The binder covers a patch of β-strands on the ferredoxin subunit of a non-heme iron oxygenase from Gammaproteobacteria, along with nearby loops and a short helix. This surface mixes exposed backbone, hydrophobic side chains and charges of both signs. All structures and binding effects described here are computed rather than measured, and they may be mistaken.

Target sequence: MTSKTPGKKPAEPLGEFTRFCPLADVPAGTRKALKMGDSWVLVINANDRLFAVAGLCSHQAKPLLNGRVRNCRITCPVHGARFDLATGEALDLPATKPIATYDLRVVDGWIEVCL

Starting nanobody: QVQLVESGGGLVQAGGSLRLSCAASGNISSNNIMGWYRQTPGSQRELVATISYGDSNYAGNTNYVDSVKGRFTISGDNAKNTVYLQMSSLKPEDTAVYYCNLGIVEGGRGYLQFYWGQGTQVTVSS

Predicted complex (target, then binder):
């Protein structure tokens, strides 16, 4: 082994990653939503963190695209429910169910998402 | 805890070359992306080049923005968490602060955490 192994995860089979968009298209402080199959996916570059979440709020399926992002939380613009971008947890009523979060990677300059 | 240390910037004549280096320290997974961004006053940081690694991709996959293809080469030693940018045929429009960038998936959370160096100035005189 050429590197220290404590603290590194072994490679595991992952679900299927699909290209979302070029990393250059989502600079810091921006976001992009695309439909991937039957799901809307929202990718958010919150300065030093890149998240992929469901594009629709778990309360009545309203779009999250225009939600305010602060402190790695997104506020649904329709009813004000907030969600943690790292975990998907609903933080405020009226939402009680989490939103989906998705694994990300960057390969060949592209953001890829695993649904 | 992760720190990036950049070096190699400076003043160079148009048509000249520079080599930037960046060493990352800390606990960094083998599945990562490193790269270089640049920024001019009044503009956003823009991507220049990336090199991405995985458990089966130890040599790294490189990518470049169009404006530097054929002139810049990114390379790295992932075992040493180090990335280089060889810049050749430099033009005045390449003048910028160059930032090293590291992206890794932390703690099984599924999102990418980015880390940045403090930047190194590259100035290309005509």
């Amino acid at each position: 082994m050429t590197s220290k192994t404590p603290g590194k995860k072994p490679a595991e089979p992952l679900g299927e990653f699909t290209r979302f968009c070029p990393l250059a298209d989502v600079p810091a402080g921006t976001r992009k939503a695309l439909k991937m199959g039957d799901s809307w996916v929202l990718v958010i570059n919150a300065n030093d963190r890149l998240f992929a979440v469901a594009g629709l709020c778990s309360h009545q399926a309203k779009p999250l695209l225009n939600g305010r992002v602060r402190n790695c939380r997104i506020t649904c613009p329709v009813h004000g429910a907030r969600f943690d971008l790292a975990t998907g947890e609903a933080l405020d009523l009226p939402a009680t169910k989490p939103i989906a979060t998705y694994d990300l990677r960057v390969v060949d300059g592209w953001i890829e998402v695993c649904l | 805890q992760v720190q990036l240390v950049e070096s190699g910037g400076g003043l160079v004549q148009a048509g000249g070359s520079l080599r930037l280096s960046c060493a990352a320290s800390g606990n960094i997974s083998s599945n990562n992306i490193m790269g270089w961004y640049r920024q001019t006053p009044g503009s956003q940081r823009e991507l220049v080049a990336t090199i991405s690694y995985g458990d089966s991709n130890y040599a790294g996959n490189t990518n470049y923005v169009d404006s530097v293809k054929g002139r810049f080469t990114i390379s790295g030693d992932n075992a040493k968490n180090t990335v280089y940018l060889q810049m050749s045929s430099l033009k005045p429009e390449d003048t910028a602060v160059y930032y090293c960038n590291l992206g890794i998936v932390e703690g099984g959370r599924g999102y990418l955490q980015f880390y940045w160096g403090q930047g190194t100035q590259v100035t290309v005189s005509s």

Residues are numbered sequentially along each chain, not by an antibody scheme. Every swap is in the binder, and the starting nanobody is the first lead.

## Design 1: S52R, G103I, G110N

In CDR2, S52 grazes target V106, V107 and D108. In CDR3, G103 has no steady contact, while G110 makes a backbone hydrogen bond with target L104.

With the three swaps, predicted binding is stronger, and this becomes the current lead. N110 bonds to the backbone of target A86 instead, I103 brushes target L23, and R52 lightly touches target V107. Binder Q44 also meets target P27. Side chains in place of glycines may fill out the interface, but no swap can be credited alone.

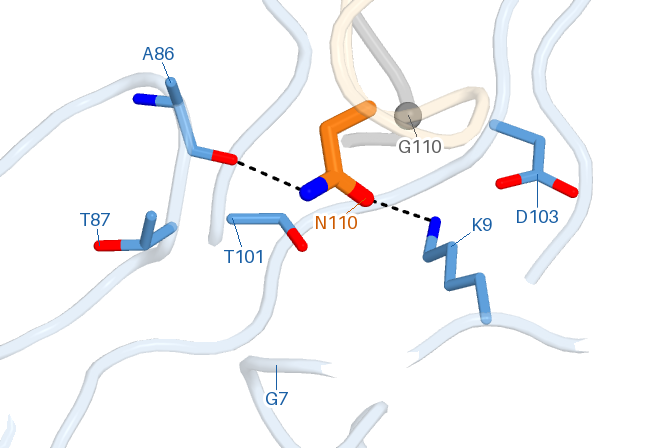
G110N near target A86, T101 and D103, with the old residue in gray, the new one in orange and the target's residues in blue. Each close-up shows one of several predicted models, with close polar atoms joined by dashes; the text follows the consensus of the predictions, so the two can differ.

## Design 2: R52V, G108Q, F114Y

R52 skims target V107, and G108 has no stable partner. F114 pairs its backbone with target D48 and rests against target D48, R49 and L50.

Predicted binding is far weaker, and the binder cannot be placed reliably. The added hydroxyl at position 114 might fit poorly, but without a pose the cause is unknown.

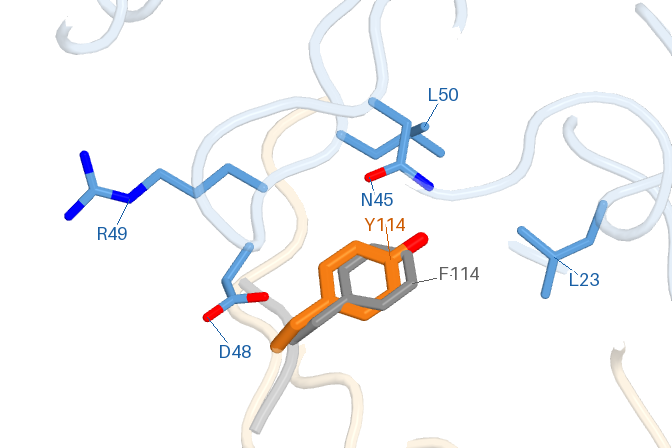
F114Y laid onto the earlier design's pose, beside target D48, R49 and L50.

## Design 3: G107P

G107 lies in CDR3 and makes no lasting contact with the target.

The modelled interface deteriorates, so the lead stays. Proline makes no contact either, but binder R109 loses its salt bridge to target D103, and the bonds of binder N110 and W116 are lost or redirected. The ring probably reshapes the loop in this sequence context.

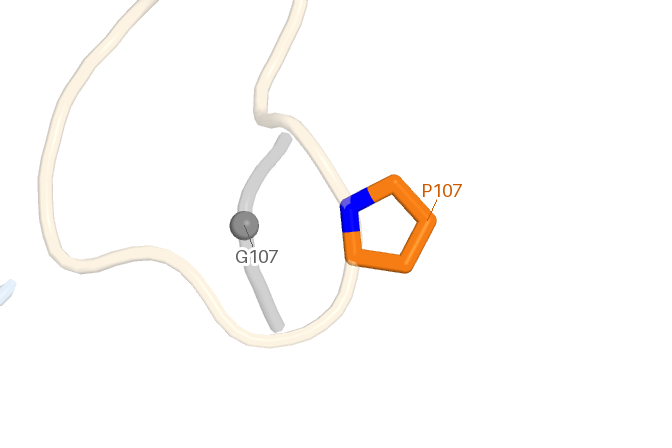
G107P with the old binder laid onto the new pose and no target residue close enough to draw.

## Design 4: V105K

V105, also in CDR3, only brushes target L104.

Lysine strengthens predicted binding and is carried forward. It forms a salt bridge with target D103, taking over from binder R109, and bonds to the backbone of target L104. Binder N110 moves from target A86 to T101 and Y102. A long, positive side chain seems to reach an acid that valine cannot use.

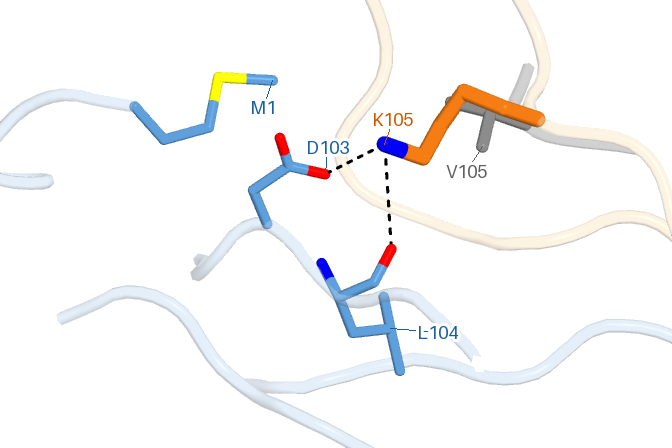
V105K beside target D103 and L104.

## Design 5: I33V, Y53R, G54R, G107P

I33 in CDR1 sits against target V106. Y53 and G54 in CDR2, like G107, have no steady contact.

The modelled interface improves, and all four swaps enter the current lead. V33 still meets target V106, and the other three remain unengaged. Binder R52 now lies against target V107, though close to the like charge of target R105. These contacts do not clearly explain the gain. G107P, unfavorable earlier, may be tolerated in this background or offset by the other swaps.

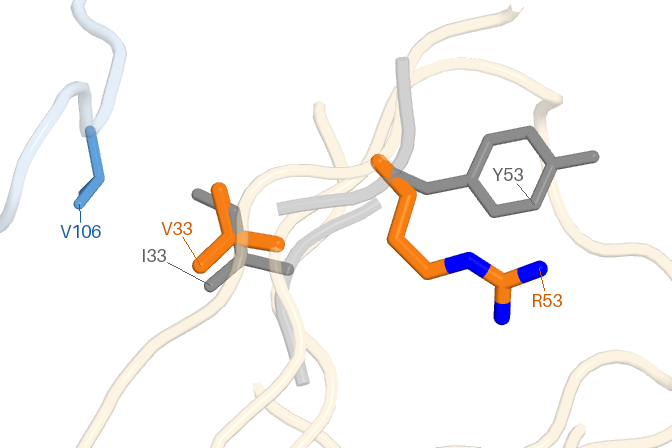
I33V and Y53R, shown with target V106.

## Design 6: L112D

L112 in CDR3 pairs its backbone with target L50 and nestles among target L50, L104 and R105.

Predicted binding weakens sharply. The binder adopts a different pose, in which D112 merely grazes target V106. Burying a carboxylate among leucines is probably too costly, even with an arginine nearby.

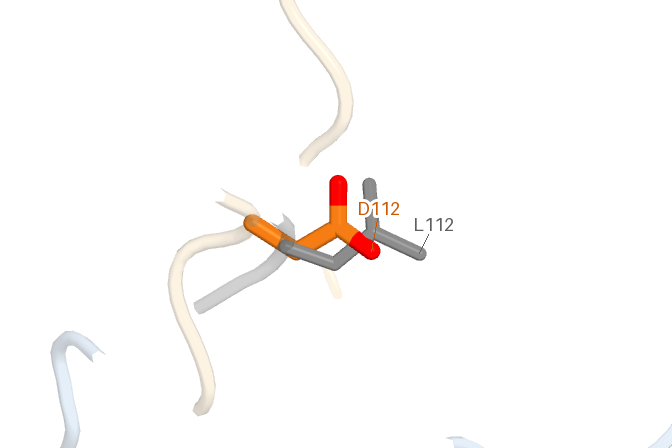
L112D with the old binder laid onto the new pose and no target residue near enough to show.

## Design 7: Y111P

The neighboring Y111 lies across target R49, F51 and A86.

Proline gives weaker predicted binding. It retains target R49 and F51 but loses A86, while binder N110 trades its hydrogen bonds with target T101 for one with the backbone of target A52. A constrained backbone may be pulling N110 out of position.

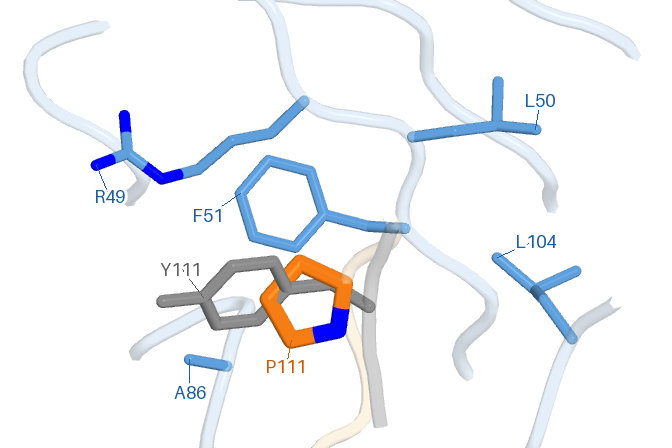
Y111P beside target R49, F51 and A86.

## Design 8: L112F

An aromatic ring replaces the leucine that contacts target L50, L104 and R105.

The modelled interface deteriorates. F112 keeps the backbone bond and all those partners, and even reaches target V106, so lost contacts are not the explanation. The larger, flatter side chain may simply fit less comfortably.

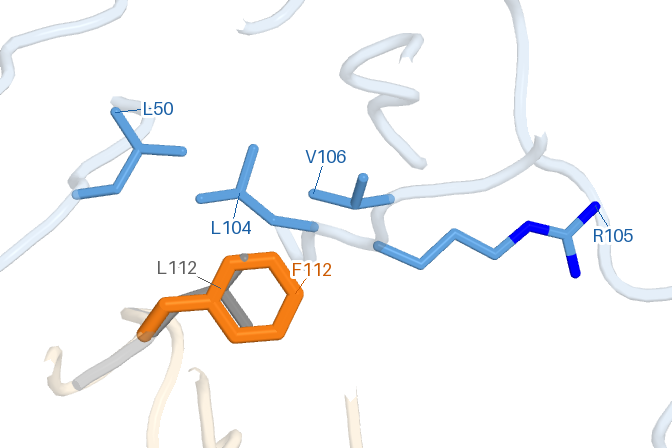
L112F among target L50, L104, R105 and V106.

## Design 9: V33F, R52K, K105R

In the current lead, V33 touches target V106, R52 leans on target V107, and K105 pairs with target D103.

Predicted binding is much weaker. F33 and the binder's new R105 keep their partners, but K52 disengages. In the framework, L47 loses target L23 and N63 loses target G109. Extra bulk at position 33 or the loss of arginine at 52 could loosen this flank, though the effects cannot be separated.

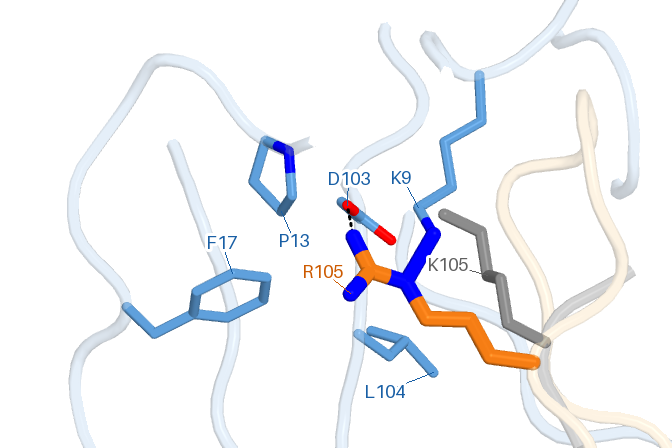
K105R near target D103 and L104.

## Design 10: V33P, Y111F, L112T

All three original residues make nonpolar contacts: V33 with target V106, Y111 with target R49, F51 and A86, and L112 with target L50, L104 and R105.

The result is a large deterioration of the modelled interface. F111 preserves the ring contacts, but P33 hardly reaches target V106. T112 bonds to the target backbone while giving up leucine's packing. Lost hydrophobic contact is a plausible cause, and a new salt bridge from binder R52 to target D108 does not compensate.

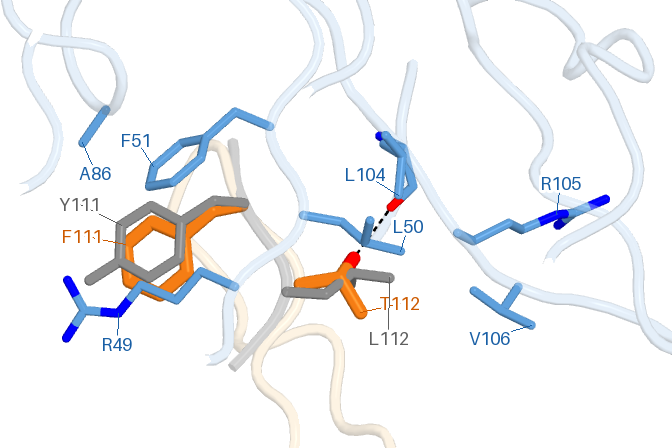
L112T and Y111F with target R49, L50, F51, A86, L104 and R105.

## Design 11: Y111N

A small amide replaces the ring that covers target R49, F51 and A86.

Predicted binding is essentially unchanged, and the current lead keeps tyrosine. N111 holds only target F51, but binder E106 forms a salt bridge with target R49 and binder R109 settles against target A86. These contacts may make up for the ring. Unlike proline, asparagine also leaves the hydrogen bonds of binder N110 intact.

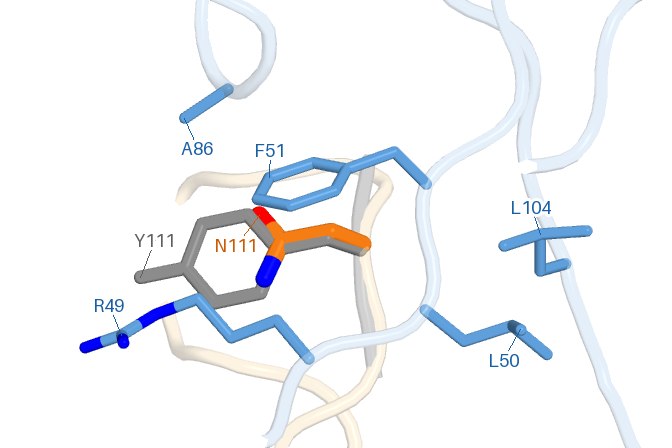
Y111N next to target R49, F51 and A86.

## Design 12: T50D, R52S, N110T

T50 in CDR2 skims target L23 and G109, and R52 contacts target V107. N110 hydrogen-bonds to target T101 and lies against target Y102 and D103.

Together the swaps greatly weaken predicted binding. D50 has no steady partner, S52 makes only glancing contact, and T110 exchanges the bonds to target T101 for a backbone bond with target L104. Binder Q44 and L47 lose their hold on target A28, L23 and A24, suggesting that the damage is spread across the interface.

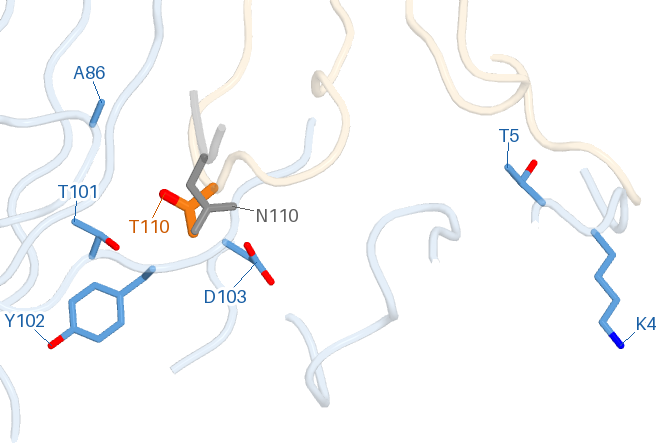
N110T beside target T101, Y102 and D103.

## Design 13: L112R

Arginine takes the place of the leucine lodged among target L50, L104 and R105.

Predicted binding falls steeply, and no dependable pose emerges. A positive charge probably suits neither the target's leucines nor its adjacent arginine, though there are no contacts to confirm this.

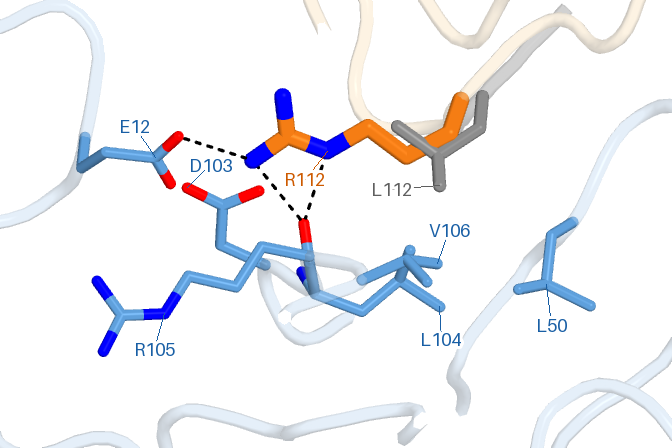
L112R shown with target L50, D103, L104 and R105.

## Design 14: T50D, I103P, L112R

T50 lightly touches target L23 and G109, I103 brushes target L23 and V106, and L112 sits against target L50, L104 and R105.

The modelled interface deteriorates severely. Here R112 keeps the backbone bond and reaches target D103 with a salt bridge, but loses side-chain contact with target L50. D50 approaches the like-charged target D108, and P103 disengages. Binder L47 leaves the target's helix in both designs containing T50D, which hints that this acid is unfavorable, although it is never tested alone.

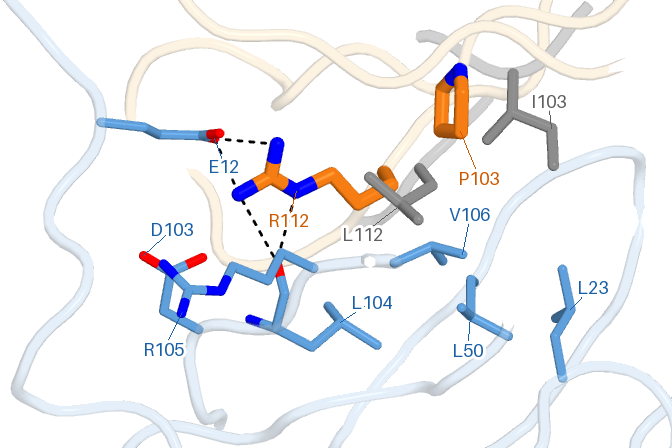
L112R and I103P with target L23, L50, D103, L104 and R105.

## Design 15: L112I

This swap keeps the size of the side chain facing target L50, L104 and R105, but moves its branch point.

Predicted binding is weaker. I112 retains the same partners and backbone bond, so the contacts do not explain the drop. Branching nearer the backbone may make the fit less snug.

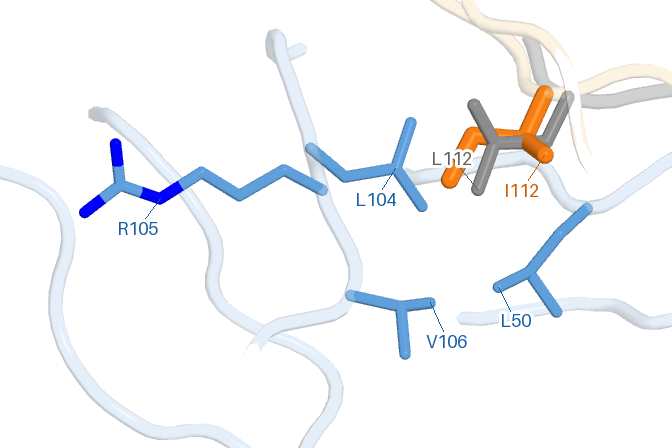
L112I among target L50, L104, R105 and V106.

## What the predictions favor

Design 5 is the best overall, with far stronger predicted binding than the start and a confidently modelled interface. It carries I33V, S52R, Y53R, G54R, G103I, V105K, G107P and G110N.

Final sequence: QVQLVESGGGLVQAGGSLRLSCAASGNISSNNVMGWYRQTPGSQRELVATIRRRDSNYAGNTNYVDSVKGRFTISGDNAKNTVYLQMSSLKPEDTAVYYCNLIIKEPGRNYLQFYWGQGTQVTVSS

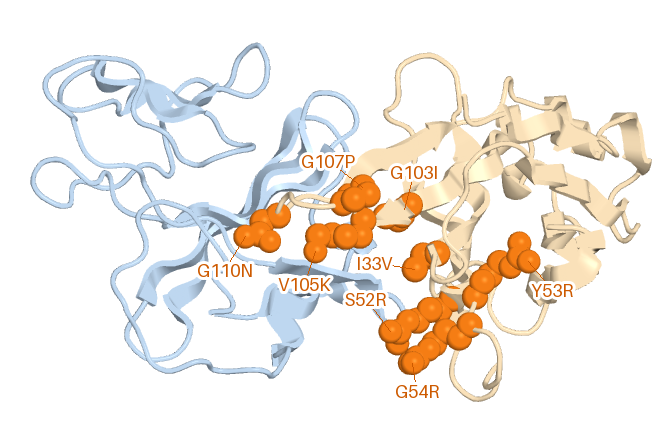
The final complex, with the target in pale blue, the binder in pale orange and side chains that differ from the start as orange spheres.

The predictions favor a CDR3 that pairs with the target's backbone, through binder L112 and F114 against target L50 and D48, supported by hydrogen bonds from binder Q113 and W116. Leucine at 112 is the clearest preference, beating even isoleucine and phenylalanine. Lysine at binder position 105, facing target D103, is the only gain isolated by a single swap. Binder N110 supplies hydrogen bonds to target T101, while position 111 accepts tyrosine or asparagine.

On the flank, evidence from combined swaps favors a modest aliphatic side chain at binder position 33 against target V106, arginine at 52 against target V107, and binder L47 seated on the target's helix. The changes to avoid are charge of either sign at binder position 112, proline at 111 and, less certainly, an acid at 50. In these models, added salt bridges do not make up for lost hydrophobic fit around target L50.